Binder Design Review: A Bacterial Four-Helix Bundle Target

The starting design was a helical minibinder of 81 residues, set against the helices and adjoining loops of a bacterial four-helix bundle protein.

Target sequence: MFSSGKSNQYDLEDRTHLFAKNVRALVKKLNKTISNIEDGKQLIRSSGSVGANYIEANEALSKKDFLMRIKICRKEAKESRYWLRLIDTQNKDELERERIDLENEATELMSIFGAILRKVENKK

Starting binder: NKDTLIERVAKNFFKGLPERHAERALKELRKLGVKTVEEFKELAEKDPEAFKGSDTLTLLKHYVEDLTDEEAEKELEKEEQ

Structure prediction before any mutation:
């Protein structure tokens, strides 16, 4: 379940944080098969890394370091999407809806970070 | 017109990104009172605390790092044709 808290503001820092929280909520509900345990660990790491690297990007002292961090954000969102495609919700409708929503969110985050890279990197 | 140069630059940069980014950027720029790209860059250099905690201002800072007011005007005119 996606939660908005008390604010209706979803800047990228809040959005990536919420993405990570919602992934954790989904993983908690998965059947503990060998594959779900291993893939869930990877998904938790990658989904948390998206927001963590975005925070680092906002502290970057140079454009080069900033761009490097945004590239990592995009990579981790792409990796999160990969793990979301692998986890098994065992046809539980509510979990499958959550998985699909998070897969779509990971795709949107990839697109957003890609747009930022294009705008900043291609300014010649 | 009601938008300053730096506000027009921000609108153009955040076009295609989530709409809330552009709105926040404009609100924050008006609060800072800067009107041009050069003024924005000068403030970022002299008072980085004014940008602290704002990812929208930080994104804009990195975008405009290599821009002058003249270059920004020229680019915006191309977009408005």
């Amino acid at each position: 379940m996606f939660s908005s808290g008390k604010s209706n503001q979803y800047d990228l820092e809040d959005r990536t944080h919420l993405f990570a929280k919602n992934v954790r909520a989904l993983v908690k509900k998965l059947n503990k098969t060998i594959s779900n345990i291993e893939d869930g660990k990877q998904l938790i790491r990658s989904s948390g890394s998206v927001g963590a690297n975005y925070i680092e990007a906002n502290e970057a002292l140079s454009k080069k370091d900033f761009l490097m961090r945004i590239k990592i954000c995009r990579k981790e969102a792409k990796e999160s999407r990969y793990w979301l495609r692998l986890i098994d919700t065992q046809n539980k409708d509510e979990l499958e809806r959550e998985r699909i929503d998070l897969e779509n969110e990971a795709t949107e985050l990839m697109s957003i970070f890609g747009a930022i890279l294009r705008k900043v990197e291609n300014k010649k | 017109n009601k938008d300053t140069l730096i506000e027009r630059v921000a609108k153009n940069f955040f076009k295609g990104l989530p709409e809330r980014h552009a709105e926040r950027a404009l609100k924050e720029l008006r609060k800072l009172g800067v009107k041009t790209v050069e003024e924005f860059k000068e403030l970022a250099e002299k008072d980085p605390e004014a940008f602290k905690g704002s990812d929208t201002l930080t994104l804009l800072k990195h975008y405009v790092e290599d821009l002058t007011d003249e270059e920004a005007e020229k680019e915006l005119e191309k977009e408005e044709q």

Binder helix 4 lay across target Y54, N58, K63, F66 and I116. Helix 1 and the following loop met the target helix bearing I112, K119 and V120, while helix 2 reached target Q9 through L12. All structures and binding effects here were computed, so they are plausible estimates rather than measurements. Replacements were always made in the binder, on the current lead, which was initially the starting design.

1. The first trial changed F to W at position 13, which rested on target K119 and V120, and D to P at position 66, which formed a salt bridge with target K63. Predicted binding was greatly reduced. No reliable pose emerged; ring bulk, lost charge or proline's backbone restriction could each have contributed.

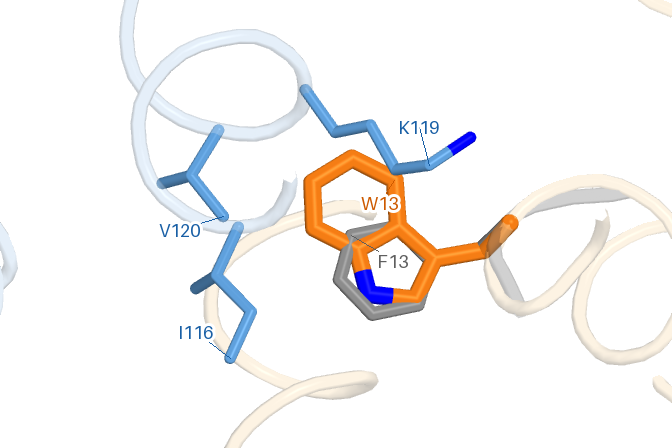
F to W at position 13, overlaid on the earlier pose, with the old side chain gray, the new one orange and target I116, K119 and V120 blue. The close-ups each come from a single predicted structure, whose polar contacts are dashed; the text goes by what most predictions agree on, which may be fewer bonds.

2. F to N at position 13 replaced the ring against target K119 and V120, while L to I at position 59 altered the contact with target F66 and I116. The pair was predicted to be damaging. The binder's placement became uncertain, perhaps because asparagine offers little nonpolar surface.

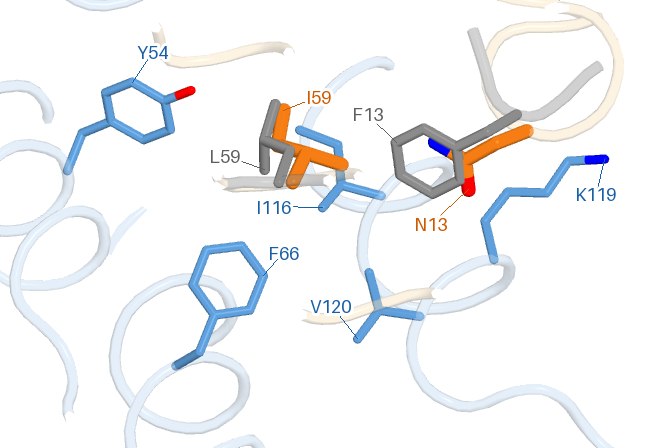
L to I at position 59 and F to N at position 13, with target F66, I116, K119 and V120.

3. F to Y at position 13, facing target K119 and V120, accompanied R to K at position 20, which lay on target Q9 and Y10. Predicted binding fell sharply. Without a dependable pose, the effects of the added hydroxyl and the shorter basic side chain remained unclear.

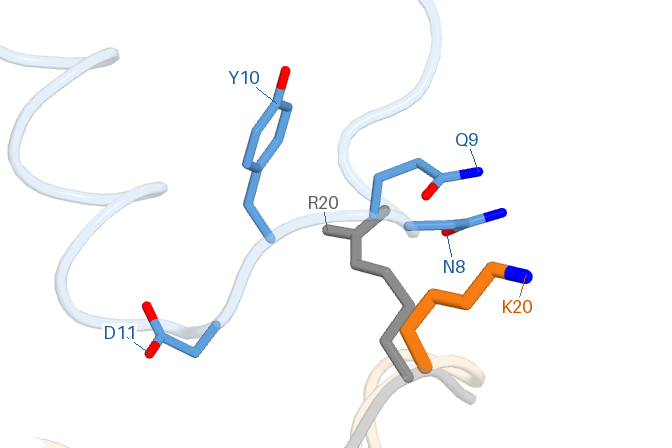
R to K at position 20, beside target Q9 and Y10.

4. F to Y at position 13, again at target K119 and V120, came with H to R at position 62, which touched target F66 and made a backbone hydrogen bond with target K63. This was predicted to be very damaging. The complex was poorly defined, and the tyrosine shared with trial 3 was one possible cause.

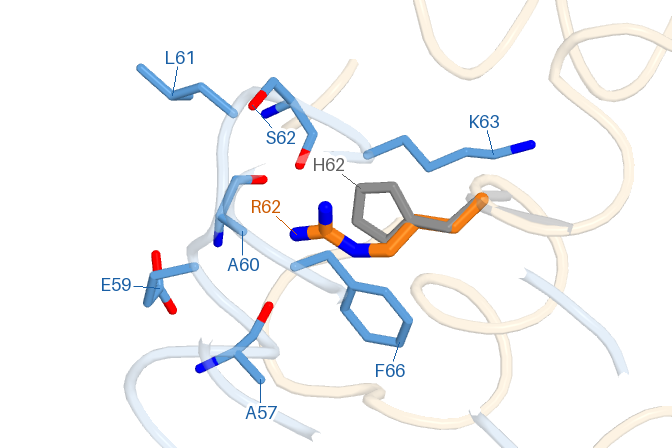
H to R at position 62, overlaid on the earlier pose near target S62, K63 and F66.

5. D to L at position 55 removed an acid that hydrogen-bonded to target Y54 but sat near the like-charged target D11. H to F at position 62 changed the ring on target F66. Predicted binding was essentially unchanged, and neither replacement was kept. The leucine met target Y54 and N58, and the phenylalanine met target S62, K63 and F66, so added packing may have offset the lost hydrogen bonds.

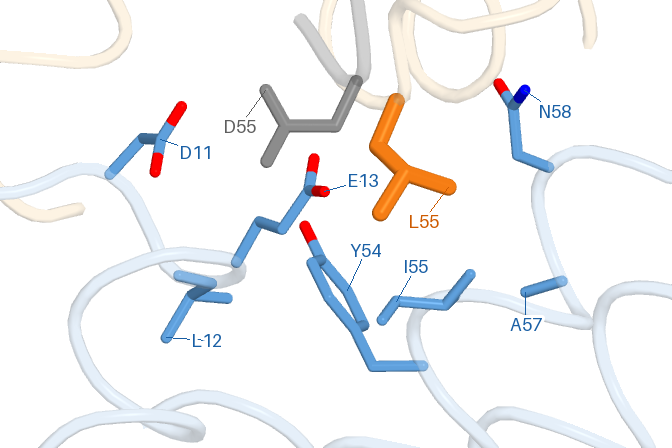
D to L at position 55, among target D11, Y54 and N58.

6. N to Y at position 12, which grazed target K119, was paired with L to I at position 59, against target F66 and I116. These were predicted to be tolerated but were not carried forward. The tyrosine stayed peripheral and the isoleucine retained only target F66, suggesting that position 13 was the larger problem in trial 2.

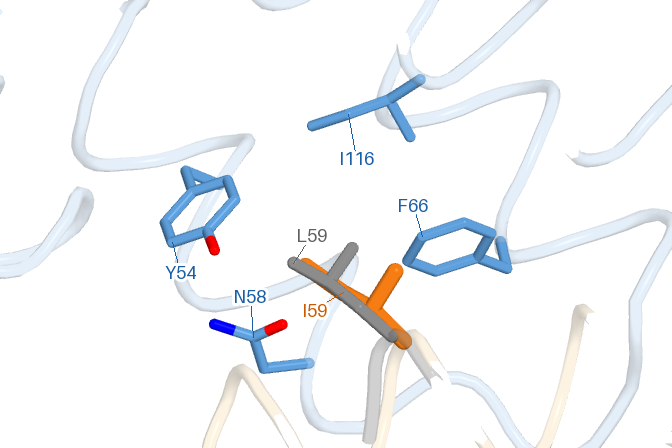
L to I at position 59, near target F66 and I116.

7. Y to E at position 63 removed a ring lying on target K119, V120 and K123, and D to E at position 66 lengthened the acid paired with target K63. Predicted binding dropped steeply. No trustworthy pose remained, possibly because charge could not substitute for aromatic packing, even beside lysines.

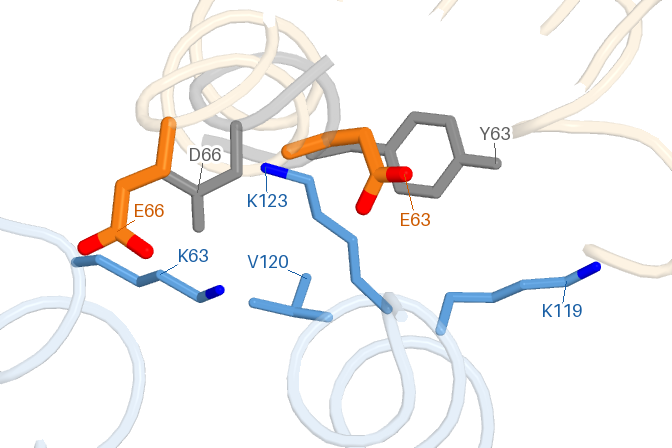
Y to E at position 63 and D to E at position 66, with target K63, K119, V120 and K123.

8. This trial combined P to F at position 18, on target I112, with H to S at position 62, beside target K63 and F66. The combination was predicted to be severely damaging. The binder could not be placed reliably; a loosened loop or the missing histidine ring might have been responsible.

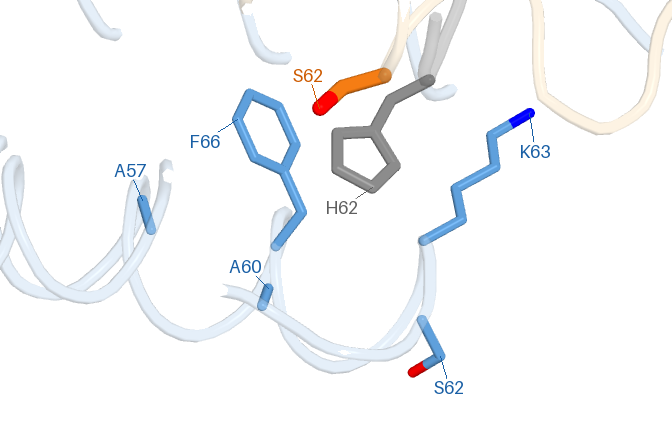
H to S at position 62, near target K63 and F66.

9. F to N at position 13 and K to D at position 15 changed residues that both made backbone hydrogen bonds with target K119, the former also covering target V120. Predicted binding was much reduced. The pose was uncertain, as in every earlier trial that replaced binder F13, hinting that this ring anchored it.

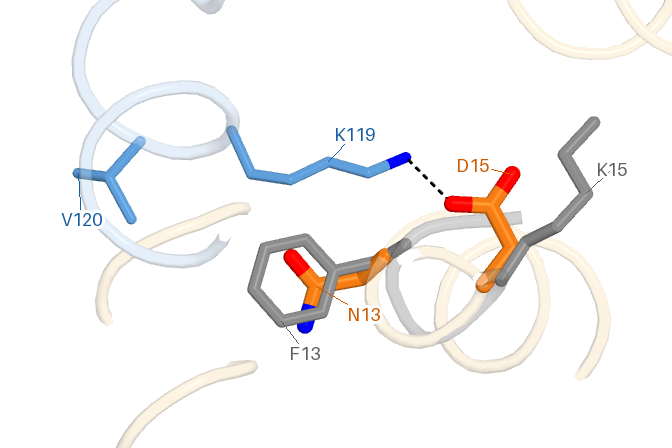
F to N at position 13 and K to D at position 15, with target K119 and V120.

10. H to Y at position 21, against target D11 and L12, came with E to D at position 75, salt-bridged to target K123. Predicted binding held about level, and the current lead stayed. The tyrosine touched target Y10 instead and the shorter acid kept its bridge, apparently an even exchange.

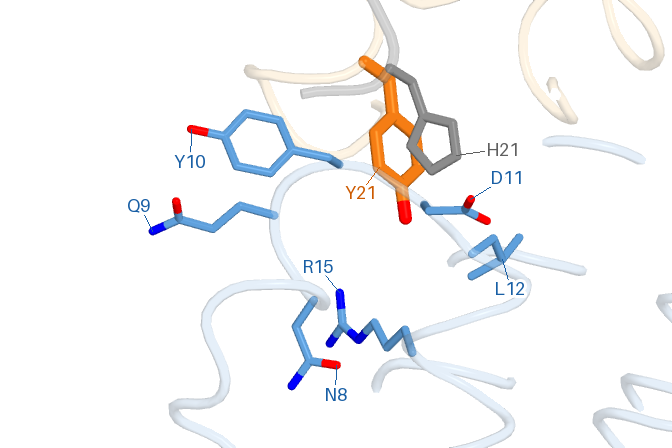
H to Y at position 21, near target Y10, D11 and L12.

11. L to Y at position 59, on target F66 and I116, accompanied H to W at position 62, by target K63 and F66. Predicted binding was greatly improved, and this became the current lead. Binder Y59 kept the leucine's partners and added packing and a hydrogen bond with target Y54. Binder W62 spread over target L61, S62, K63 and F66, retaining the backbone hydrogen bond. Broader aromatic coverage probably outweighed contacts lost by binder T58 and Y63, although neither replacement was tested alone.

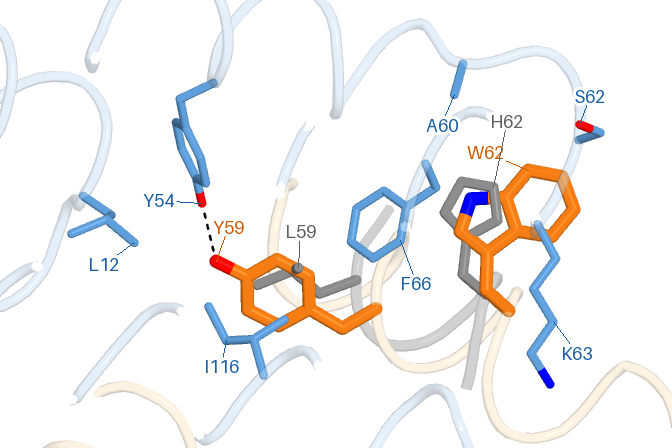
H to W at position 62 and L to Y at position 59, with target Y54, K63, F66 and I116.

12. N to S at position 12 and E to R at position 65 altered residues that only brushed target K119 and K63, respectively. Predicted binding was reduced. The serine remained marginal, while the arginine lay against target K63, where neighbouring positive charges may have repelled each other.

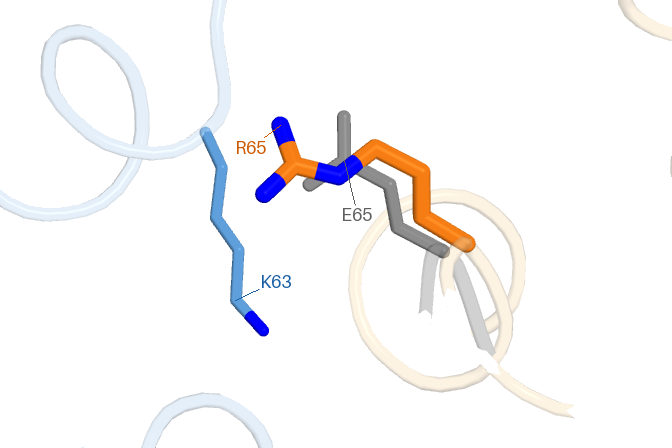
E to R at position 65, beside target K63.

13. R to Q at position 20, on target Y10, was tried with W to I at position 62, which spanned target L61, S62, K63 and F66. A large loss of predicted binding followed. The glutamine kept its contact, but the isoleucine no longer reached target L61 or S62, making the missing indole the likelier cause.

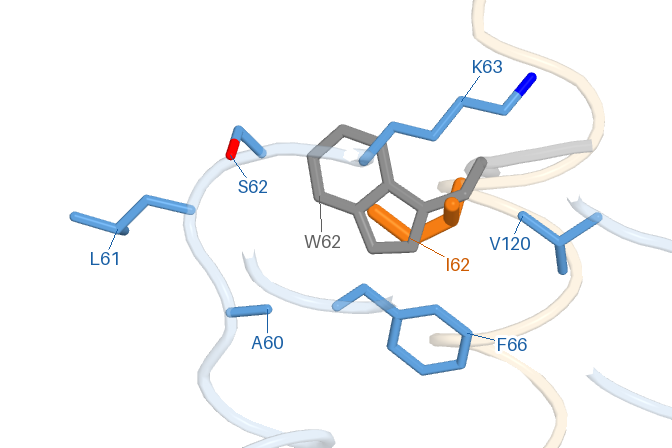
W to I at position 62, with target L61, S62, K63 and F66.

14. D to I at position 55, hydrogen-bonded to target Y54, came with E to D at position 65, at the edge of target K63. These were predicted to be highly damaging. The isoleucine met target Y54 and N58, the new aspartate had no stable partner, and binder L17 left target K119, though helix 2 gained contacts. Since leucine at position 55 was tolerated in trial 5, isoleucine's branching, the changed surroundings or position 65 may have mattered.

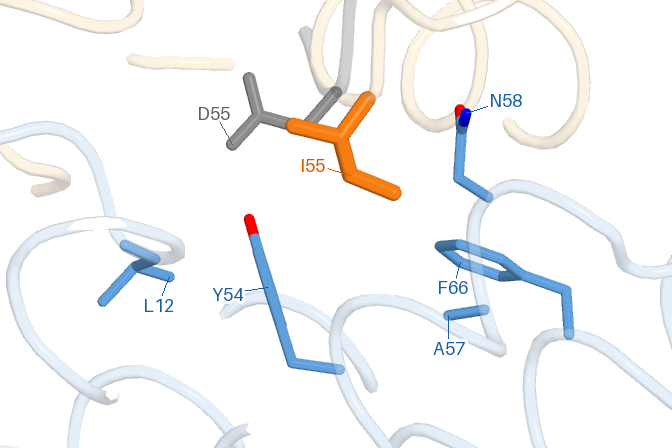
D to I at position 55, near target Y54 and N58.

15. F to Q at position 13, over target K119 and V120, joined E to Q at position 65, in slight contact with target K63. Predicted binding declined markedly. Binder Q13 kept the backbone hydrogen bond but lost the packing, Q65 leaned on target K63, and binder Y59 separated from target Y54. The phenyl ring may therefore have helped align the wider interface.

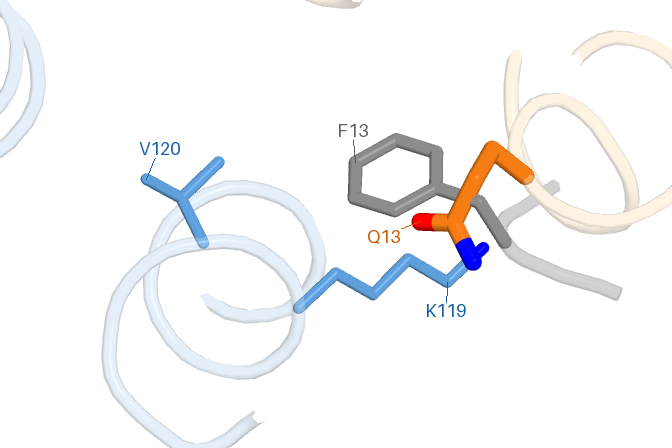
F to Q at position 13, beside target K119 and V120.

16. H to F at position 21, which now scarcely reached target Y10, was combined with K to R at position 52, which had no consistent contact. The pair was predicted to be advantageous and entered the current lead. Binder F21 settled on target L12 and I112, whereas R52 only skimmed target E59. Bridging those nonpolar side chains was the likelier source of the gain, though it was not isolated.

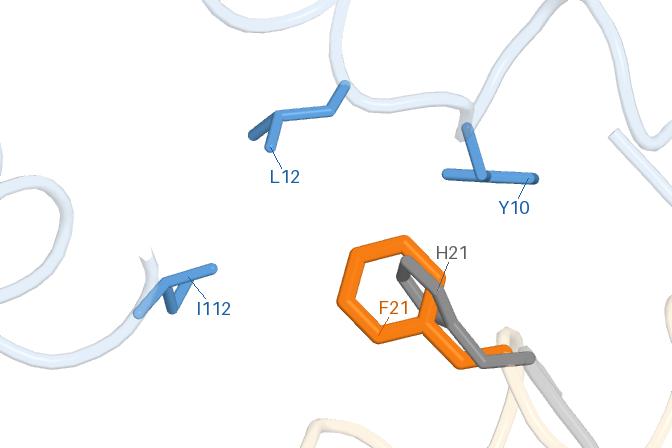
H to F at position 21, with target Y10, L12 and I112.

17. L to F at position 17, against target I112, A115, I116 and K119, accompanied R to E at position 20, on target Y10. Predicted binding improved, and both were carried forward. Binder F17 covered target I112, A115 and I116, and E20 just reached target R15. A backbone hydrogen bond with target K119 shifted from binder K15 to N12, and binder D55 gained one to the backbone of target L12. Fuller packing or better charge matching could have helped.

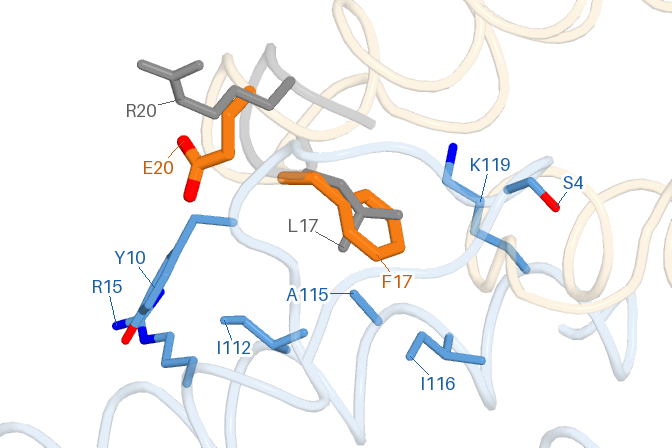
L to F at position 17 and R to E at position 20, with target R15, I112, A115 and I116.

18. W to Q at position 62 removed the ring across target L61, S62, K63 and F66, while E to D at position 65 shortened an acid grazing target K63. This was predicted to be strongly damaging. The glutamine kept the backbone hydrogen bond and touched target F66 and V120, and the aspartate lost contact. Binder D66 regained its salt bridge with target K63, but this apparently could not compensate for the lost coverage.

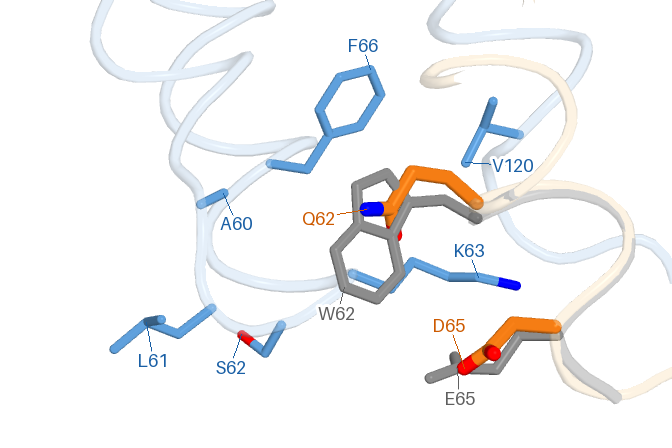
W to Q at position 62 and E to D at position 65, with target L61, S62, K63 and F66.

The best design came from trial 17, with a confidently modelled interface and far better predicted binding than the start. Its new residues were F17, E20, F21, R52, Y59 and W62.

Final binder: NKDTLIERVAKNFFKGFPEEFAERALKELRKLGVKTVEEFKELAEKDPEAFRGSDTLTYLKWYVEDLTDEEAEKELEKEEQ

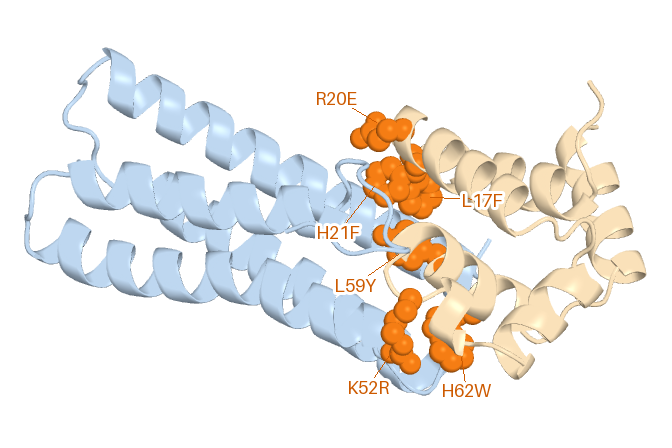
The final complex, with the target pale blue, the binder pale orange and side chains differing from the start as orange spheres.

Overall, the predictions favored aromatic coverage of this target: binder W62 across target L61 through K63 and F66, binder Y59 among target Y54, F66 and I116, and binder F17 and F21 on the nonpolar surface around target I112. They also favored retaining binder F13 against target K119 and V120, and, less certainly, binder P18, Y63 and the hydrogen-bonding D55. They disfavored even other aromatics at position 13, nonaromatic residues at position 62, and probably positive charge at position 65 beside target K63. Because every trial paired two replacements, each single-position preference remains an inference.